Researcher: Which surface of the target does this nanobody cover?

Modeller: A largely hydrophobic stretch of loops and helices, beside a cluster of histidines, on a DUF1569 domain-containing protein. Every structure and binding effect here is computed, not measured.

Researcher: The target sequence is: MKSLFDKSSRESLIQRMQKLDAQTPPKWGKFNSGQMLAHLSDSLRMAQGKLSVAPRISPLRIWPINSLIIYWMPFPKGAPTAPELISRPAGSIDQERTDLAGLIDEFSTRSSQTDWPEHPAFGRLNAQDWSVLAYKHIDHHLTQFGV

The starting binder is: QVQLVESGGGLVQPGGSLRLSCAASGSSSDVVLWGWYRQAPGKQRELVAHILRGGIIAYADSVKGRFTISRDNAKNTVYLQMNSLKPEDTAVYYCNEYTPEELFAFWEGEDPETSWGQGTQVTVSS

Here is the predicted structure of the unmutated complex.
């Protein structure tokens, strides 16, 4: 199972991030590469509790459907971009890459944490759920950009 | 262009039963999740029950043991059997359906663009 607690998974994501440049176009959606990296950084700040996002009424919140989606549902192409997590104007691609890599590394230190924030769409999640979800989110957006 | 038509609501006494139907036309072949929601006056729409393609079901805690969701694939129709009705169940009931893309919109913090029908009123007299 790929997750942000797994070293091999993190190394793979970071190598894929190295292939982006400021001009890499998305395969779908309206992000540029810097905005996409900033969006992922904000999602990890949300997982730290440092960025508050309002809960949504969502079919993803109720067990067992939430668990099936986290662990088994294939990545859909063309998913809409969330405006509440639209990053501020992004910095340089190099700075955004560095910031996200640091957030991934910080996330990996929290495998024993028990007091995770509530996910706005999925509700209450444990450390493993968060780590799998965060991996899938980063993988989805890197795939959005062909890396 | 999905069109959803809810029916089967009405006025019922506490402890009574109703069966709601949701007929869908124009559904995408990619739909994987069907569900019922409700909205009482002055409140947010809330989730009641969902059924995945393949038959896995989830219920809100407030309706477990009293409500049953089902789907007839041949009729493209979703049902909600409501038993042991309480005044708290009074609401307009809506159905919806979702593709994987629409489910991931919730993941990203969006409300996906979906078509809601007019709903069907359920009133449980106190």
């Amino acid at each position: 199972m790929k997750s942000l607690f797994d070293k091999s998974s993190r190394e793979s994501l970071i190598q894929r991030m190295q292939k982006l440049d400021a001009q890499t176009p998305p395969k779908w959606g309206k992000f540029n590469s810097g905005q996409m990296l900033a969006h992922l950084s904000d999602s990890l700040r949300m997982a730290q509790g440092k960025l508050s996002v309002a809960p949504r009424i969502s079919p993803l919140r109720i067990w067992p459907i939430n668990s099936l989606i986290i662990y088994w549902m294939p990545f859909p192409k063309g998913a809409p971009t969330a405006p509440e997590l639209i990053s501020r104007p992004a910095g340089s691609i190099d700075q955004e890459r560095t910031d996200l890599a640091g957030l991934i590394d910080e996330f990996s230190t929290r495998s024993s944490q028990t007091d995770w924030p509530e996910h706005p769409a999925f509700g209450r999640l444990n450390a493993q759920d968060w780590s799998v979800l965060a991996y899938k989110h980063i993988d989805h957006h890197l795939t959005q950009f062909g890396v | 262009q999905v069109q959803l038509v809810e029916s089967g609501g009405g006025l019922v006494q506490p402890g009574g039963s109703l069966r709601l139907s949701c007929a869908a036309s124009g559904s995408s072949s990619d739909v994987v999740l069907w569900g019922w929601y409700r909205q009482a006056p002055g409140k947010q729409r809330e989730l009641v029950a969902h059924i995945l393609r393949g038959g896995i079901i989830a219920y809100a805690d407030s309706v477990k043991g009293r409500f049953t969701i089902s789907r007839d694939n041949a009729k493209n129709t979703v049902y909600l059997q409501m038993n042991s009705l309480k005044p708290e169940d009074t609401a307009v009931y809506y159905c919806n359906e979702y593709t994987p893309e629409e489910l991931f919109a919730f993941w990203e913090g969006e409300d996906p663009e979906t078509s809601w029908g007019q709903g069907t009123q359920v009133t449980v007299s106190s």

Numbering is sequential along each chain, not by an antibody scheme, and all changes are to the binder. L52 in CDR2 rests on target I65. Does L52A make a weaker binder?

Modeller: No, predicted binding is about unchanged, so the baseline, our best design so far, stays. Alanine only grazes target I65 and L68, but binder L33 now reaches I65, perhaps compensating.

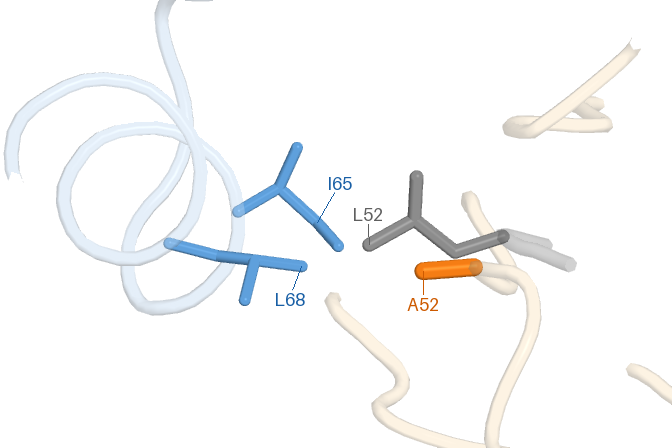
L52A beside target I65 and L68, with the old side chain gray, the new one orange and target residues blue. Only one of the repeated predictions is pictured each time, with dashes for its possible hydrogen bonds; the text goes by what most predictions agree on, which may be fewer bonds.

Researcher: G109 in CDR3 makes a backbone hydrogen bond to target R56. Is G109A predicted to improve on the baseline?

Modeller: No, it is roughly equal and is not kept. The bond persists, and the added methyl seems merely tolerated.

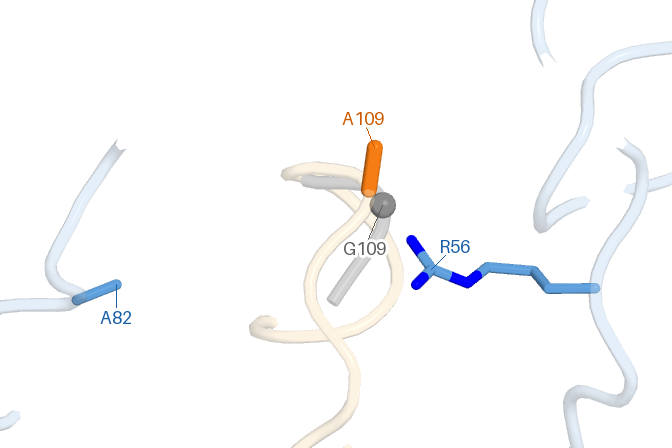
G109A beside target R56 and A82.

Researcher: W107 in CDR3 lies against target F122, L133, K136 and H137. Does W107I reduce the binder's hold?

Modeller: No, the predicted hold becomes far firmer, and this candidate becomes the baseline. Isoleucine contacts target L60, F75 and F122. A compact, branched side chain probably fits this hydrophobic patch better than the broad indole.

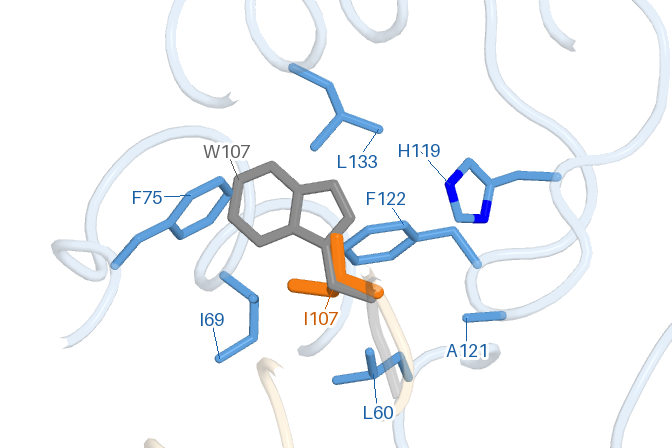
W107I among target L60, F75, F122 and L133.

Researcher: E101 in CDR3 touches target P76. Would you expect E101K to help engagement?

Modeller: No, modelled engagement seems unaffected, so the baseline stands. Lysine touches target P76 and A79. Neither side chain forms a salt bridge with the target, which may explain why reversing the charge matters little.

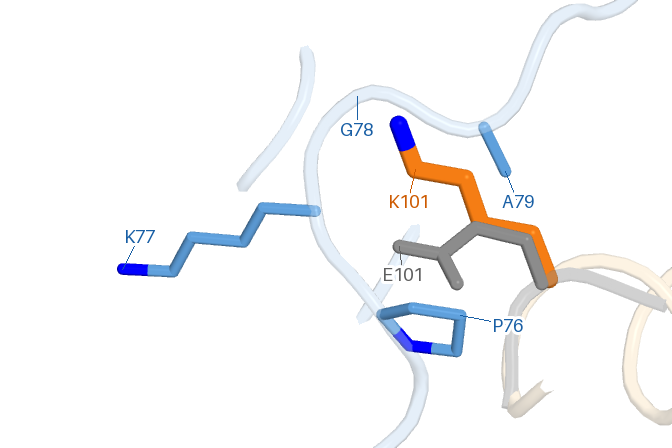
E101K along target P76 through A79.

Researcher: Binder I57 grazes target P64, P100 meets M73 and P76, and E101 meets P76. Binder E110 hydrogen-bonds with target R56 and A82 and touches L85. Could I57T, P100A, E101K and E110F together weaken the interaction?

Modeller: Unlikely; they are predicted to strengthen it, and all are carried forward. F110 lies across target P80, T81, A82 and L85, while K101 adds G78 and A100 loses M73. Trading a carboxylate for a ring plausibly suits that mostly nonpolar patch, but its contribution is not isolated.

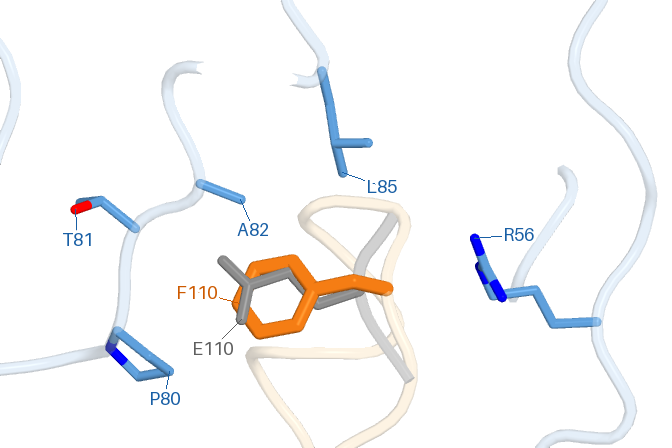
E110F beside target P80, T81, A82 and L85.

Researcher: Binder F106 covers target S58 and P59, I107 and F110 occupy their patches, and G109 bonds to R56. Is binding preserved with F106I, I107T, G109S and F110Y?

Modeller: No, predicted binding is greatly reduced, and the baseline stays. T107 loses target L60 and F75, and Y110 loses T81 and L85. Hydroxyl groups may suit these nonpolar surroundings poorly, though the other changes could contribute.

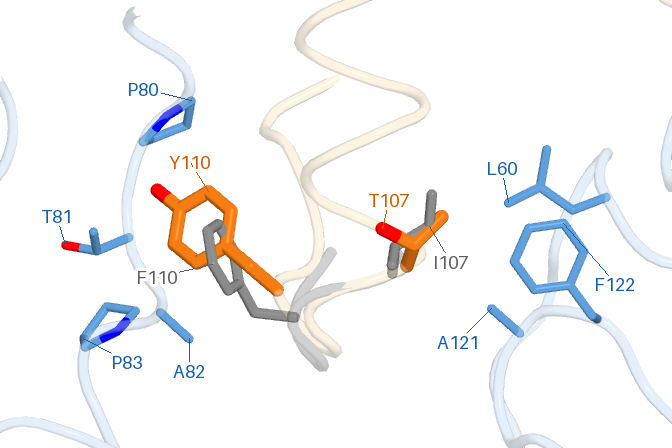
I107T and F110Y near target L60, P80, A82 and F122.

Researcher: Does F106V alone, replacing the ring over target S58 and P59, make a weaker binder?

Modeller: Yes, weaker in the prediction, so F106 stays. Valine gives up that packing and bonds to target R56 through its backbone, while binder G109 loses its bond to R56 and D111 its salt bridge. The ring may help position the whole loop.

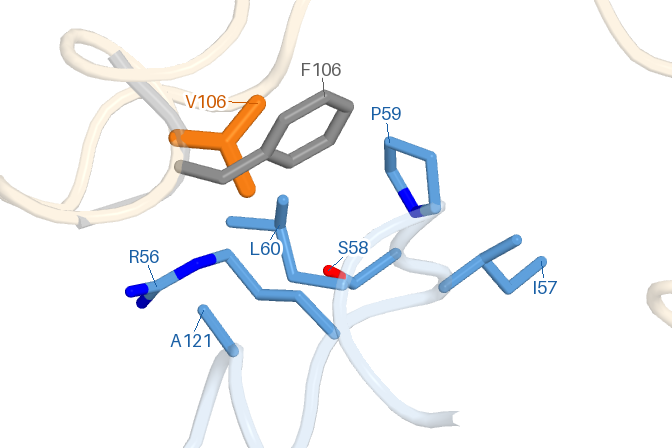
F106V beside target R56, S58 and P59.

Researcher: Binder E108 hydrogen-bonds to target H39, H137 and H141, while L52 meets I65 and G109 bonds to R56. Is the candidate with L52Y, E108W and G109W a predicted improvement?

Modeller: No, a large step backward, and it is dropped. Y52 adds target L68. W108 touches target S43, F75, L133 and H137 but forfeits the histidine bonds, and W109 finds no lasting contact. Losing those polar links is a likely cause, though no single change can be blamed.

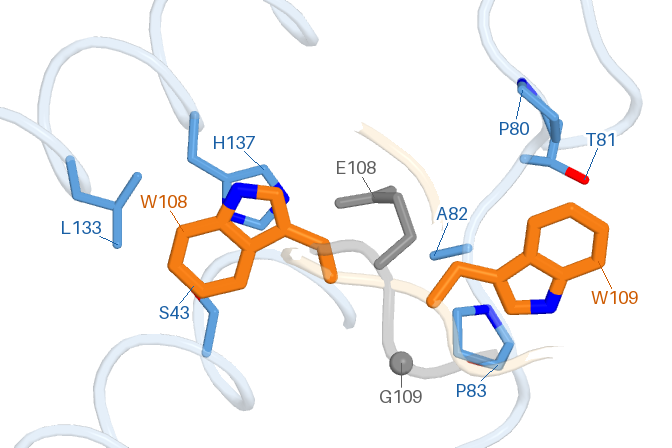
E108W and G109W near target S43, A82, L133 and H137.

Researcher: F104 in CDR3 contacts target F75, P76, A79 and H140. Does F104W reduce the hold when joined by L52M, F106I and F110L, at the sites facing target I65, P59 and P80?

Modeller: Yes, the modelled hold is reduced, and none is kept. Yet W104 reaches target I69, L133 and K136, M52 adds L68, and L110 retains its patch. I106 loses target S58, but the contacts do not clearly explain the decline.

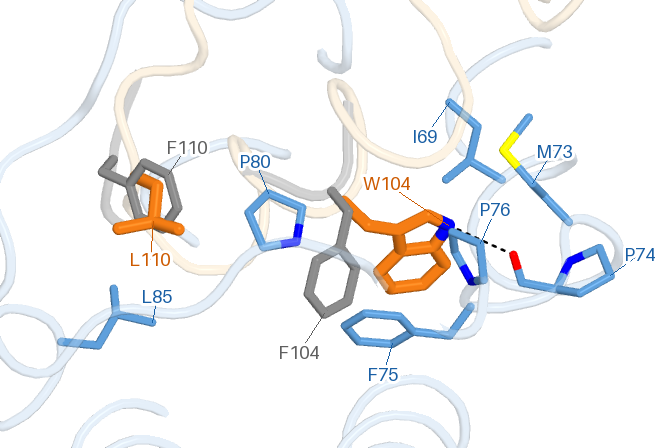
F104W and F110L near target I69, F75, P80 and L85.

Researcher: V32 in CDR1 and R53 in CDR2 have no stable target contact, and L52 touches I65. Would you expect V32I, L52F and R53S to help engagement?

Modeller: Yes, they are expected to help, and they join the baseline. I32 reaches target M73, F52 spans I65 and L68, and S53 stays out of steady contact. Wider hydrophobic coverage is a plausible reason, with credit belonging to the set.

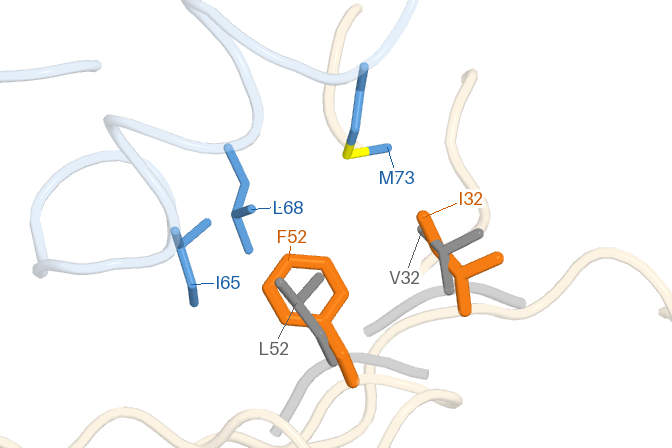
L52F and V32I beside target I65, L68 and M73.

Researcher: Binder Y98 and F106 share target P59, I107 sits among L60, F75, F122 and L133, and G109 bonds to R56. Could Y98V, F106Y, I107L and G109M weaken the interaction?

Modeller: Yes, they likely weaken it greatly, by the prediction, so the baseline holds. V98 loses target P59 and Y106 loses L60, although L107 keeps the same partners and M109 adds packing. Thinner coverage around target P59 may outweigh those gains.

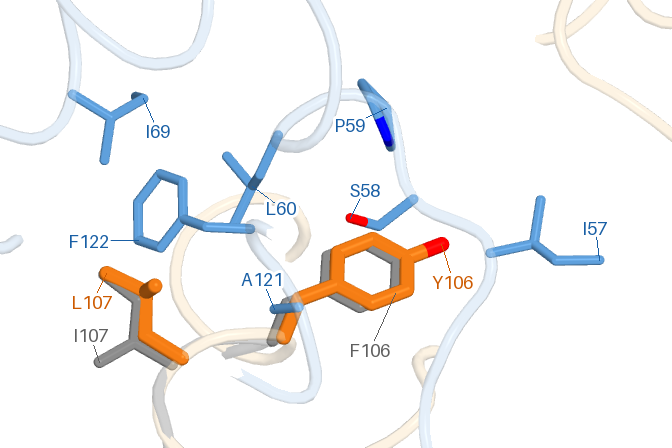
I107L and F106Y near target S58, P59, L60 and F122.

Researcher: Binder T57 skims target P64, Y98 touches P59, and F106 spans S58 through L60. Is binding preserved with T57S, Y98M and F106T?

Modeller: No, computed binding is reduced, and the candidate is set aside. M98 still touches target P59, while T106 exchanges its packing for a hydrogen bond to S58. That bond may not repay the loss of aromatic surface.

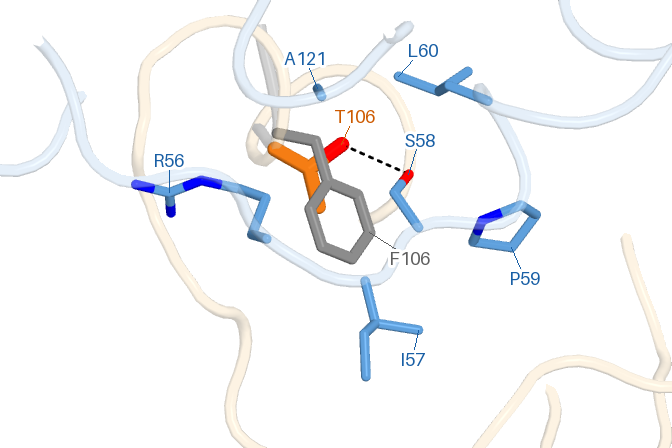
F106T beside target S58, P59 and L60.

Researcher: L33 in CDR1 bridges target P59 and I65, G109 bonds to R56, and F110 now covers P80 and A82. Do L33V, G109E and F110W make a weaker binder?

Modeller: Yes, far weaker as modelled, so none is retained. V33 only brushes target I65, E109 adds V53, and W110 trades A82 for L85. Binder I56, A58 and I107 also lose contacts, suggesting a wider disturbance of the fit.

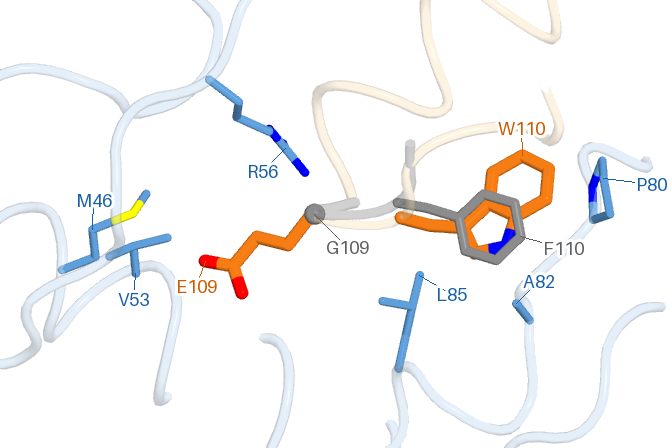
F110W and G109E near target V53, R56, P80 and L85.

Researcher: A105 in CDR3 scarcely reaches target P80. Is A105L predicted to be an improvement?

Modeller: No, a step backward, so alanine stays. Leucine does settle against target P80, but binder L103 and F104 both lose I69. The extra bulk may shift the loop.

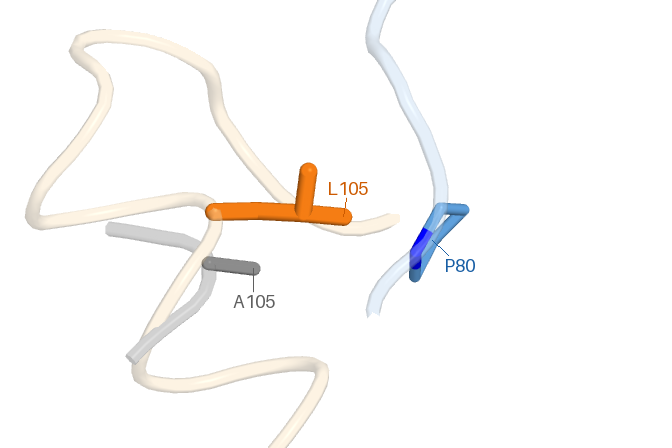
A105L beside target P80.

Researcher: Binder L33 meets target P59 and I65, F52 meets I65 and L68, A100 skims M73 and P76, and G109 bonds to R56. Do L33F, F52L, A100G and G109A reduce the hold?

Modeller: Yes, the predicted hold falls sharply, and the baseline remains. F33 keeps the same partners, but L52 loses target L68, and binder A58 loses I62 and I65. Crowding by the new ring or flexibility from glycine could contribute.

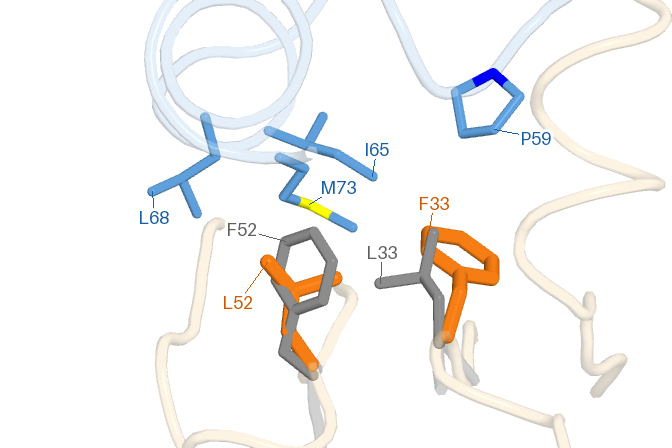
F52L and L33F near target P59, I65 and L68.

Researcher: In CDR2, A58 rests on target I62 and I65, and Y59 brushes I62. Binder K101 touches target P76 and G78, and F110 touches P80 and A82. Would you expect A58V, Y59E, K101M and F110M to help?

Modeller: No, they are expected to hinder engagement severely and are dropped. V58 trades target I62 for P64, E59 has no steady partner, and M101 adds A79. M110 leaves target P80 and A82 for L85. Disturbed packing in both loops may be responsible.

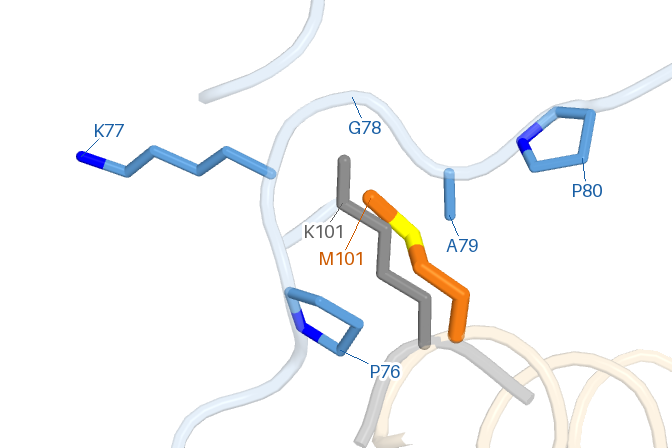
K101M along target P76 through P80.

Researcher: Binder F52 and A58 both rest on target I65, T57 skims P64, and K101 meets P76 and G78. Could F52L, T57I, A58G and K101N weaken the interaction?

Modeller: Yes, weakening is predicted, so the baseline is unchanged. L52 loses target L68, G58 makes only glancing contacts, and N101 exchanges G78 for A79 and P80. Reduced hydrophobic packing by CDR2 is one possible cause.

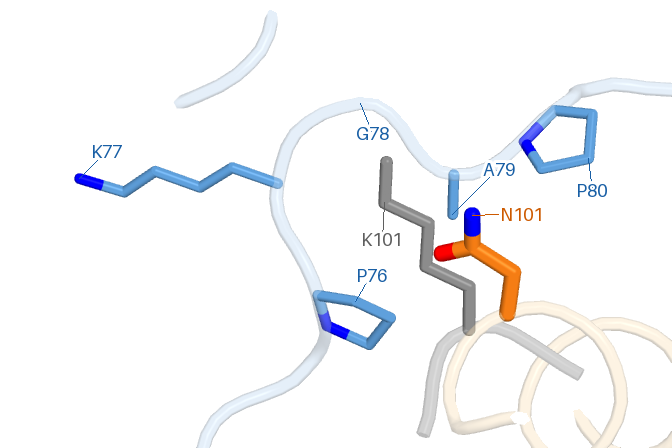
K101N beside target P76, G78, A79 and P80.

Researcher: L103 in CDR3 nestles against target P59, L60 and I69. Is binding preserved with L103V?

Modeller: No, predicted binding is greatly reduced, so leucine stays. Valine keeps target L60 and I69 and gains M73 but loses P59, while binder F104 loses I69 and M73. Both side chains are hydrophobic, so leucine's reach and shape probably matter.

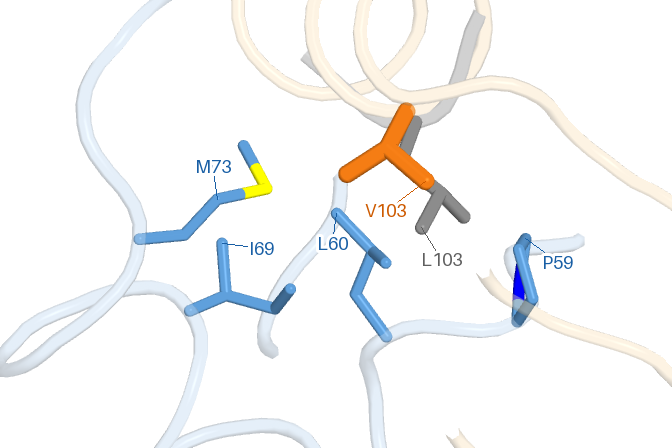
L103V among target P59, L60, I69 and M73.

Researcher: Which design is best overall?

Modeller: The one carrying V32I, L52F, R53S, I57T, P100A, E101K, W107I and E110F. It is predicted to bind far better than the start, with a confidently modelled interface.

Its sequence is: QVQLVESGGGLVQPGGSLRLSCAASGSSSDVILWGWYRQAPGKQRELVAHIFSGGITAYADSVKGRFTISRDNAKNTVYLQMNSLKPEDTAVYYCNEYTAKELFAFIEGFDPETSWGQGTQVTVSS

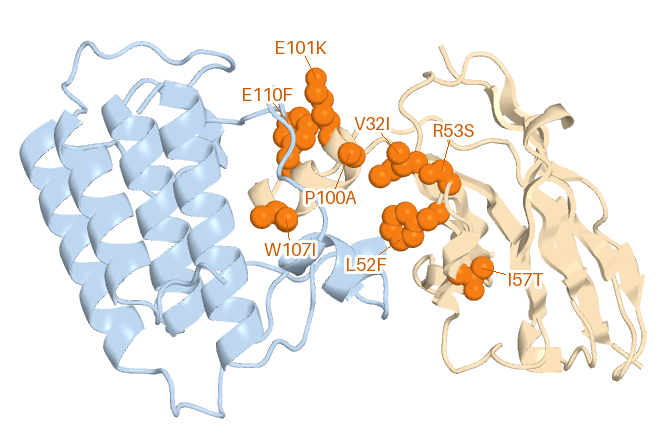
The final complex, with the target pale blue, the binder pale orange and side chains that differ from the start as orange spheres.

Researcher: What does this target want from a binder?

Modeller: The predictions favor closely fitted hydrophobic side chains in CDR3. Single changes give the clearest support: I107 against target L60, F75 and F122, L103 reaching P59 and I69, the F106 ring over S58 and P59, and a small alanine at 105.

Less directly, combined changes favor binder F110 by target P80, I32 by M73, Y98 by P59, and L33, F52 and A58 around I65. The favored design also keeps F104 on the target's M73 to P76 loop, the E108 carboxylate at the histidines, and the G109 backbone and D111 at R56.

The predictions argue against shortening binder L103, removing the F106 ring, or adding bulk at 105 or 107, and more tentatively against a polar residue at 107 or tryptophans at 108 and 109. A new contact can cost its neighbours theirs, so they favor fit over size.